User: The target is a DUF2508 family protein from Amedibacillus dolichus: MLTLSAETKALLQSYEADLRTLDQQLSKVEQLIAQGMEKEELSYMKLHIRYMKEHIQNQRRCCLSML

The starting antibody Fv, numbered sequentially along each chain, is: VH: QVQLVQSGAEVKKPGSSVKVSCKASGGTFSDSAISWVRQAPGQGLEWMGGIDLKKGTINYAQKFQGRVTITADESTSTAYMELSSLRSEDTAVYYCARGGPYRFSGALAYWGRGTLVTVSS VL: DIQMTQSPSTLSASVGDRVTITCRASEGIRFSLAWYQQKPGKAPKLLIYKAFLQQSGVPSRFSGSRSGTEFTLTISSLQPDDFATYYCQQDKSTPFTFGGGTKVEIK

The predicted pose of the binder on its target:
Amino acid sequence: MLTLSAETKALLQSYEADLRTLDQQLSKVEQLIAQGMEKEELSYMKLHIRYMKEHIQNQRRCCLSML
Amino acid sequence: QVQLVQSGAEVKKPGSSVKVSCKASGGTFSDSAISWVRQAPGQGLEWMGGIDLKKGTINYAQKFQGRVTITADESTSTAYMELSSLRSEDTAVYYCARGGPYRFSGALAYWGRGTLVTVSS
Amino acid sequence: DIQMTQSPSTLSASVGDRVTITCRASEGIRFSLAWYQQKPGKAPKLLIYKAFLQQSGVPSRFSGSRSGTEFTLTISSLQPDDFATYYCQQDKSTPFTFGGGTKVEIK
């Protein structure tokens, strides 16, 4: 039976917190787009946020694979 | 895990020059943009200039134009800032700093620890 | 050059307070605005980029917002670790100028 160390649990929790933050930021960008504000730059921001989410998800997968 | 390691503290006479180094590790150096930012004792942050290695461009704040030279050596992953004709008001901590990955923003995600340059007679 | 006018220069607050720091750009910079935290003897730490995007590892109590050329950093519930000096910086065009700073002190 595998158990997570305190350090590993804290690291995974930090990844989950970062993903929640990026989801909130994505929602805010979508709201601004719906309001008609600077659509081109905001669309670029959406793409970047999705890119960073994938990066963090990959870091989390890598962390889990070392257990 | 980008790290920026700066050269050590220096004491200089007025009228001389100083050259501060900033060695980068982690990430891809040739895709990076390195900024130099200084902070006099008890004062705020002041952007001096930067080098964009991907674009091959160098920009200086007008206040430092003619006195500052920013260079980089890709073979050693090291950026340099040289400030000439030093005066006592140039006493400050000099930081190198680098943008985050993906070129999305010019915000400075990684900072060196700073190099104290003291100019005194 | 784009001037960044930051206010207040000093702010006294208690743990648990909601803290708001303002930075105004002298011309339009869209979302090209970053916020940094600096403690004595340390290099600045990036908190917010693109006006409201939180840097990795930064607590969720830090948020940014924009209204035209006015930008705000908010700390929703001030913690002991948050007593520091805060700077804004525009990264729209060189020179990438900083605001004058806001020192957040214990009341």
């Amino acid at each position: 039976m595998l158990t997570l160390s305190a350090e590993t649990k804290a690291l995974l929790q930090s990844y989950e917190a970062d993903l929640r933050t990026l989801d909130q930021q994505l929602s805010k960008v979508e709201q601004l787009i719906a309001q008609g504000m600077e659509k081109e730059e905001l669309s670029y921001m959406k793409l970047h946020i999705r890119y960073m989410k994938e990066h963090i998800q990959n870091q989390r997968r890598c962390c889990l694979s070392m257990l | 895990q980008v790290q920026l390691v700066q050269s050590g503290a220096e004491v200089k006479k007025p009228g001389s020059s100083v050259k501060v180094s900033c060695k980068a590790s982690g990430g891809t150096f040739s895709d990076s943009a390195i900024s130099w930012v200084r902070q006099a004792p008890g004062q705020g942050l002041e952007w001096m200039g930067g080098i964009d290695l991907k674009k091959g461009t160098i920009n200086y704040a007008q206040k430092f134009q003619g006195r500052v030279t920013i260079t980089a050596d890709e073979s050693t992953s090291t950026a340099y800032m040289e400030l000439s004709s030093l005066r006592s008001e140039d006493t400050a901590v000099y930081y190198c700093a680098r943008g985050g990955p993906y070129r999305f923003s010019g915000a400075l995600a990684y900072w060196g620890r700073g190099t104290l340059v003291t100019v005194s007679s | 050059d784009i001037q960044m006018t930051q206010s207040p220069s000093t702010l006294s607050a208690s743990v648990g307070d909601r803290v708001t720091i303002t930075c105004r750009a002298s011309e339009g910079i869209r979302f090209s605005l970053a916020w940094y935290q600096q403690k004595p003897g340390k290099a600045p730490k990036l908190l917010i980029y693109k006006a409201f995007l939180q840097q990795s590892g930064v607590p969720s109590r830090f948020s940014g917002s924009r209204s035209g050329t006015e930008f705000t950093l908010t700390i929703s519930s001030l913690q002991p670790d948050d007593f520091a000096t805060y700077y804004c910086q525009q990264d729209k065009s060189t020179p990438f100028t900083f605001g004058g700073g806001t020192k957040v002190e214990i009341k």

Reply: Every structure and outcome here is computed rather than measured, with each effect resting on how a prediction model scores the interface.

User: What does light F52M do?

Reply: The starting design has no reliable placement on the target, so the partners of light F52, in CDR-L2, are unknown. The variant ranks about the same, and the start remains the reference, the best design so far. The methionine is modelled against target K28, V29 and L32, with no evident benefit.

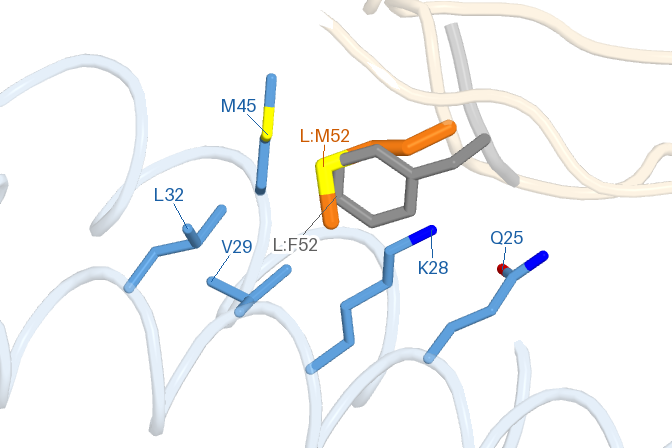
Light F52M is shown near target K28, V29 and L32, with the old side chain gray, the new one orange and target residues blue. In every panel, a dashed line is a polar contact in that particular model; only those that persist from model to model count as bonds in the text.

User: What about light S56T?

Reply: Light S56, also in CDR-L2, likewise has no contacts that can be trusted. The change is predicted to strengthen binding, and this variant becomes the reference. Threonine adds a methyl group but only grazes target D18 and M52, so the contacts do little to explain the gain.

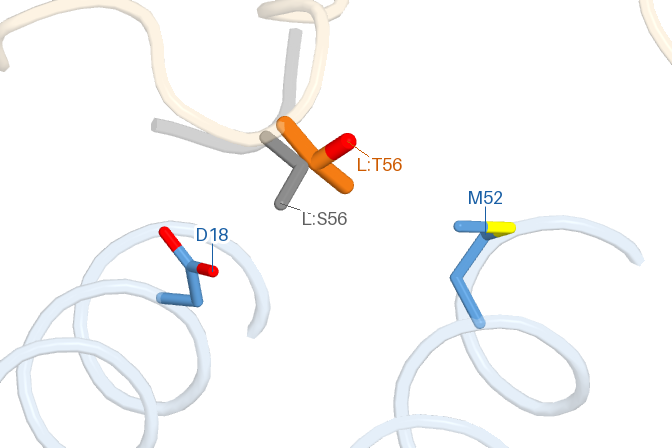
Light S56T is shown with target D18 and M52.

User: With that in place, how does light F31Y fare?

Reply: Light F31, in CDR-L1, rests against target E38, E41, L42 and M45. Computed binding is about level, so the change is not kept. Tyrosine holds the same neighbours and adds a hydrogen bond to E38, which may merely replace one with water.

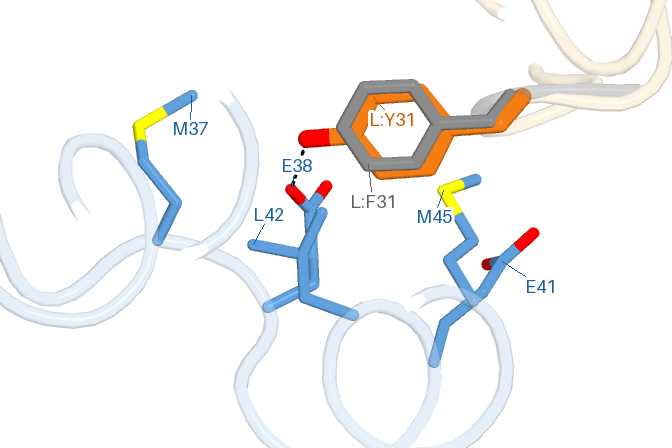
Light F31Y is shown among target E38, E41, L42 and M45.

User: And light R30K, next door?

Reply: Light R30 lies against target E38 and forms a salt bridge with E41. The variant ties with the reference, which stands. Lysine touches both glutamates without the bridge, suggesting that this particular bridge is dispensable, at least while a flexible, positive side chain remains.

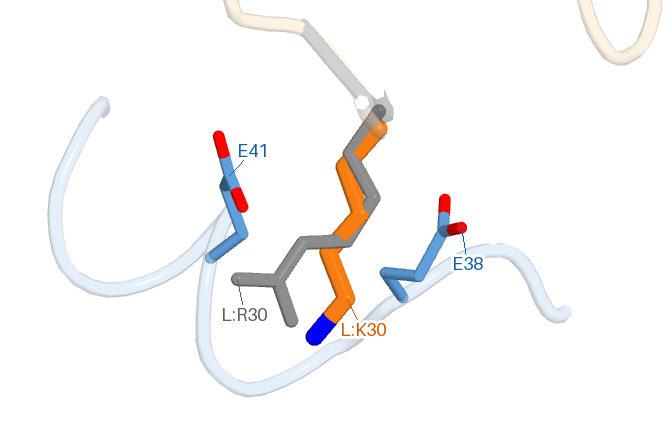
Light R30K is shown beside target E38 and E41.

User: What happens when light F52M is made in the current reference?

Reply: Here light F52 covers target K28, V29, L32 and M45. The ranking hardly moves, and phenylalanine stays. Methionine loses V29 but reaches the others, so a flexible hydrophobic chain can probably stand in for the ring on this largely nonpolar patch.

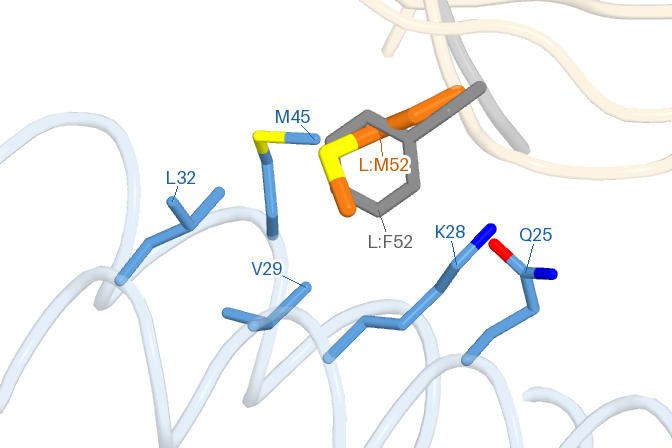
Light F52M is shown with target K28, V29, L32 and M45.

User: How about light R30Y?

Reply: This replaces the arginine that meets target E38 and pairs with E41. The change is predicted to weaken binding greatly and is dropped. The antibody no longer has a dependable position, so no new contacts can be read. A rigid, uncharged ring probably suits this acidic spot less well than arginine or lysine.

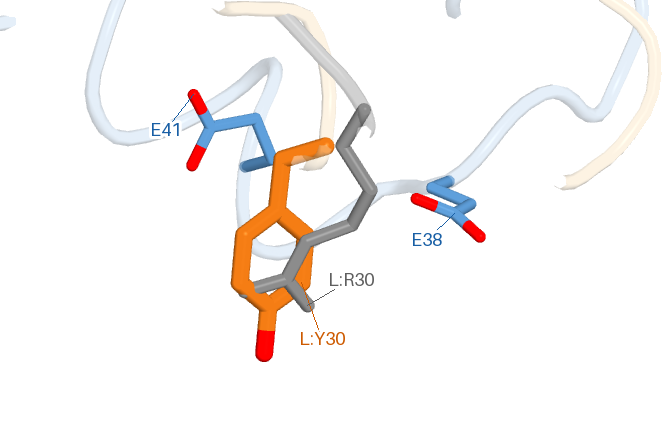
Light R30Y is shown near target E38 and E41.

User: What do light F31R, F52L and L53V do together?

Reply: Light F31 contacts target E38, E41, L42 and M45, light F52 contacts K28, V29, L32 and M45, and light L53 sits against Q25 and I49. The variant ranks far worse and is discarded, with its placement left uncertain. Removing both rings and shortening the leucine plausibly strips away hydrophobic packing, though no single change can be blamed.

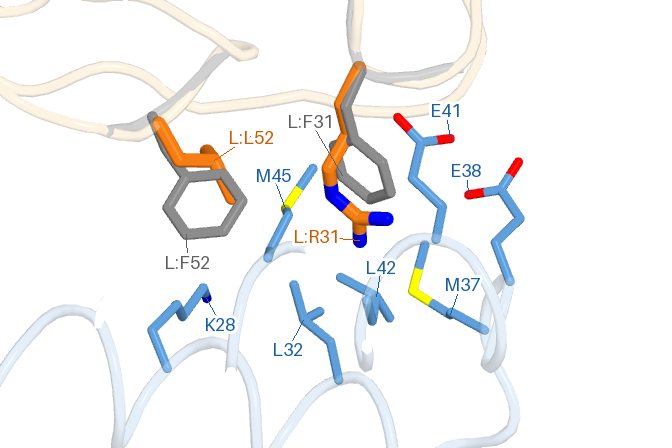
Light F52L and F31R are laid onto the earlier design's pose, near target K28, L32, E38, E41 and M45.

User: What about light R30I, Y49R and F52M?

Reply: Light Y49, a framework residue, leans on target H48 and hydrogen-bonds to it. Light R30 meets target E38 and E41, and light F52 covers the patch around target L32. The variant is about equal by the score, so the reference stays.

The antibody sits differently, however. Light I30 now touches target Y44 and H48, light R49 forms a salt bridge with D18, and light M52 meets Q25. The tie therefore says little about how these changes would suit the earlier arrangement.

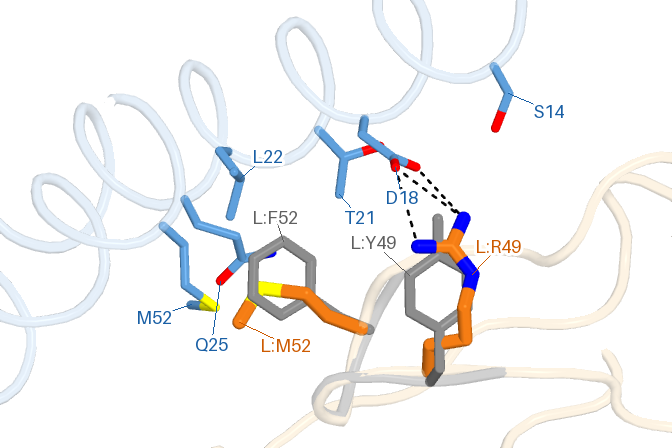
Light F52M and Y49R are shown near target D18, T21 and Q25, with the old binder laid onto the variant's pose.

User: What does light K50L do?

Reply: Light K50, in CDR-L2, makes a salt bridge with target E41 and lies along M45. Computed binding goes down sharply, so lysine is retained. The variant cannot be placed with confidence. Leucine could offer nonpolar contact but cannot pair with glutamate, which suggests that this bridge matters more than the one from light R30.

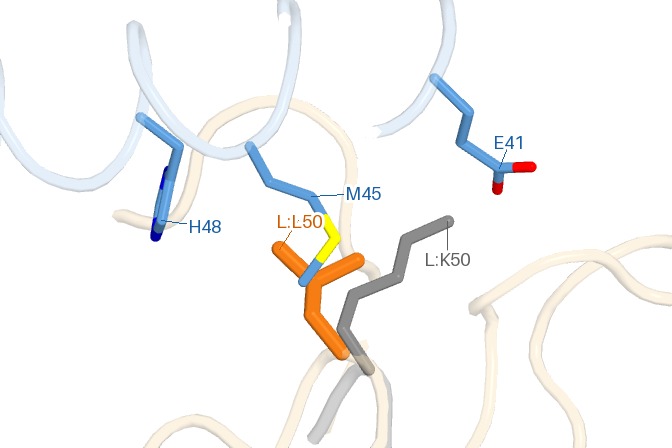
Light K50L is shown with target E41, M45 and H48.

User: And heavy G106N with light R30F and Q54L?

Reply: Heavy G106, in CDR-H3, has no consistent target partner. Light R30 engages target E38 and E41, and light Q54, in CDR-L2, touches T21. The combination is predicted to impair binding severely and is not kept. No trustworthy arrangement emerges. The ring at light 30 is a suspect, given R30Y, but this variant does not isolate it.

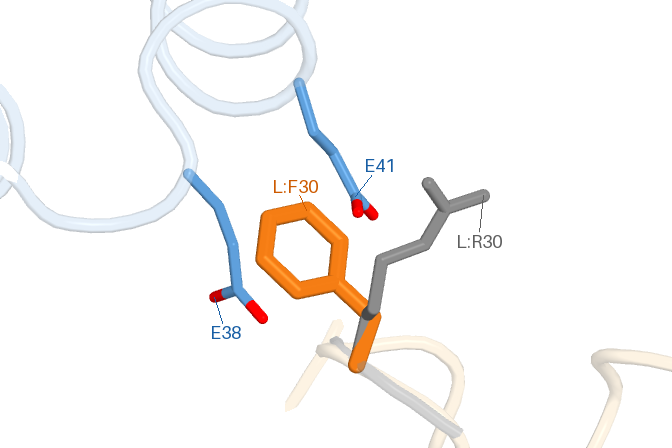
Light R30F is laid onto the earlier design's pose beside target E38 and E41.

User: How do light Q54L and T56R fare as a pair?

Reply: Light Q54 rests on target T21, while light T56 only brushes D18 and M52. The variant is superior by the score and becomes the reference. Light L54 still meets T21, and light R56 forms a salt bridge with target D18, lies against I56 and hydrogen-bonds to Q59. Arginine's reach and charge are a likely explanation, although the leucine may contribute too.

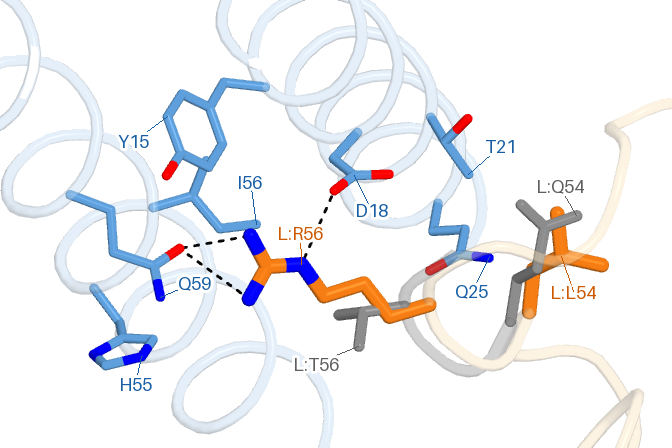
Light T56R and Q54L are shown with target D18, T21, I56 and Q59.

User: From there, what about heavy F104I with light R30K and F31Y?

Reply: Heavy F104, in CDR-H3, presses against target Y44, M45 and H48. Light R30 meets target E38 and E41, and light F31 here touches L32, E38, E41, L42 and M45. Computed binding goes up, and all three changes enter the reference.

Heavy I104 keeps the same partners, while light K30 touches E41 without a salt bridge. Light Y31 gives up E38 and adds a backbone hydrogen bond with E41. Elsewhere, heavy Y102 gains contact with target H48, light L53 reaches M45, and light G64 makes a backbone hydrogen bond with K28. A subtle resettling of the interface may be responsible. Each light change is neutral alone in an earlier reference, but heavy F104I is never tested alone, so the credit belongs to the set.

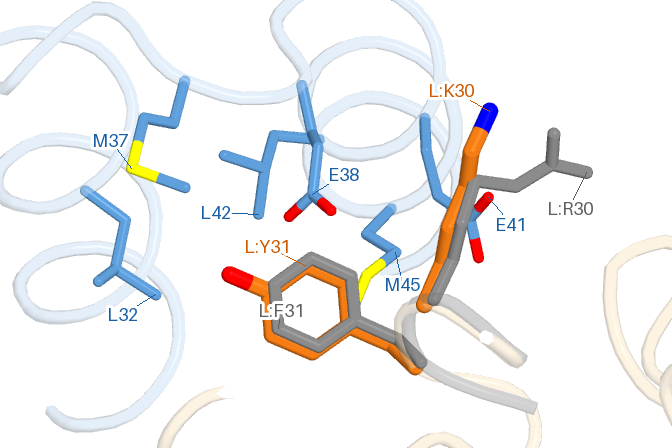
Light F31Y and R30K are shown among target L32, E38, E41, L42 and M45.

User: What do light S32P and L54F do?

Reply: Light S32, in CDR-L1, just skims target E41, and light L54 sits on T21. The variant is far inferior by the score, leaving the reference in place. The proline has no lasting target contact, while light F54 touches T21 and Q25, and light Y31 regains E38. However, light K50 loses its salt bridge with target E41, light L53 loses M45, and light R56 loses M52. Proline may distort its loop, or the larger ring may shift the antibody. The lost bridge is consistent with the K50L result.

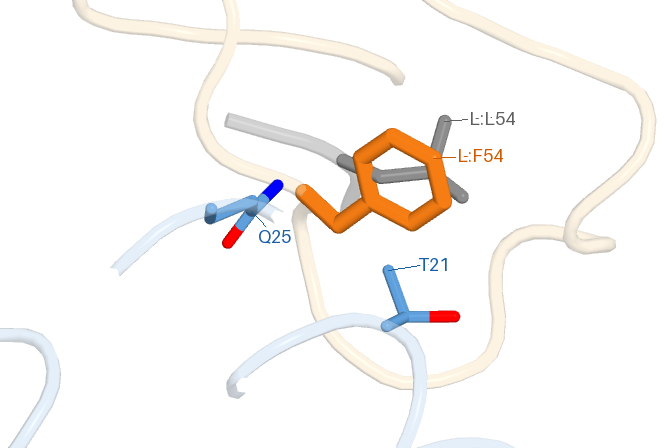
Light L54F is shown beside target T21 and Q25.

User: What about heavy A33V, G56D and Y102V?

Reply: Heavy A33 in CDR-H1 and G56 in CDR-H2 make no persistent contact, while heavy Y102 in CDR-H3 lies against target H48 and M52. Predicted binding is essentially unchanged, and none of the changes is kept. Heavy V33 and D56 find no stable partner, and V102 holds H48 but loses M52. The ring's extra reach appears dispensable, unless the other changes compensate.

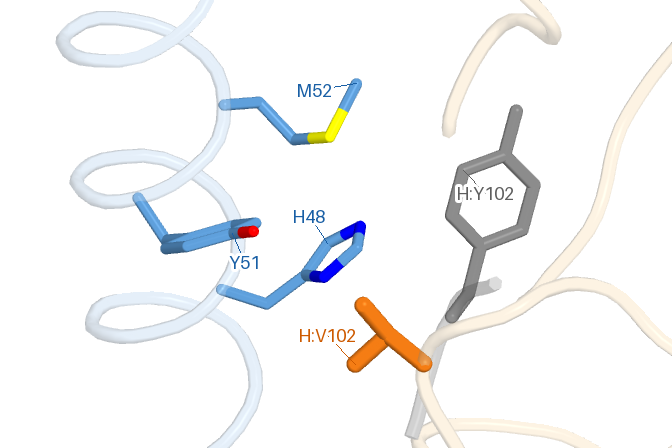
Heavy Y102V is shown with target H48, Y51 and M52.

User: And heavy G56D alone?

Reply: The glycine has no regular partner on the target. The variant ranks level with the reference, which stays. Aspartate finds none either, probably because this position lies outside the interface.

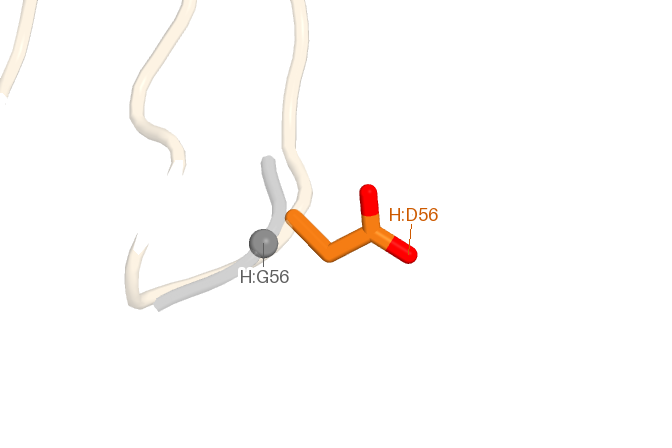
Heavy G56D is shown with no target residue close enough to draw.

User: Which design is best overall, and what does this target want from a binder?

Reply: The best design carries heavy F104I and light R30K, F31Y, Q54L and S56R, the last by way of threonine. It ranks far better than the start, with a moderately confident predicted interface. Its sequence is: VH: QVQLVQSGAEVKKPGSSVKVSCKASGGTFSDSAISWVRQAPGQGLEWMGGIDLKKGTINYAQKFQGRVTITADESTSTAYMELSSLRSEDTAVYYCARGGPYRISGALAYWGRGTLVTVSS VL: DIQMTQSPSTLSASVGDRVTITCRASEGIKYSLAWYQQKPGKAPKLLIYKAFLLQRGVPSRFSGSRSGTEFTLTISSLQPDDFATYYCQQDKSTPFTFGGGTKVEIK

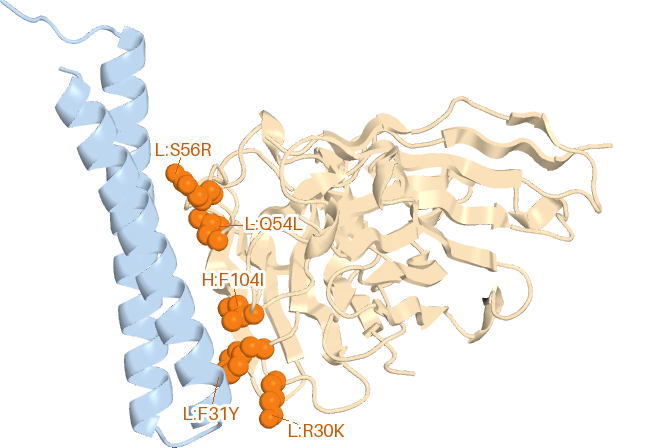
The whole final complex is shown with the target pale blue, the binder pale orange and side chains that differ from the start as orange spheres.

The predictions favor a mostly light-chain interface that covers the target's helices with hydrophobic side chains and meets their acidic residues with positive ones. For packing, that means an aromatic ring at light 31 near target L42 and M45, phenylalanine or methionine at light 52 near L32, and leucines at light 53 and 54, though these leucines are assessed only in combinations. Light Y49 hydrogen-bonds to target H48, which hydrophobic side chains at heavy 102 and 104 also cover.

For charge, the predictions favor lysine at light 50 against target E41, arginine at light 56 against D18, and lysine or arginine at light 30. Light framework R66 also pairs with target E38, though its importance is untested.

They argue against a ring at light 30 and against trading the charge of light K50 for leucine. They also disfavor combining light F31R, F52L and L53V, or pairing proline at light 32 with phenylalanine at light 54.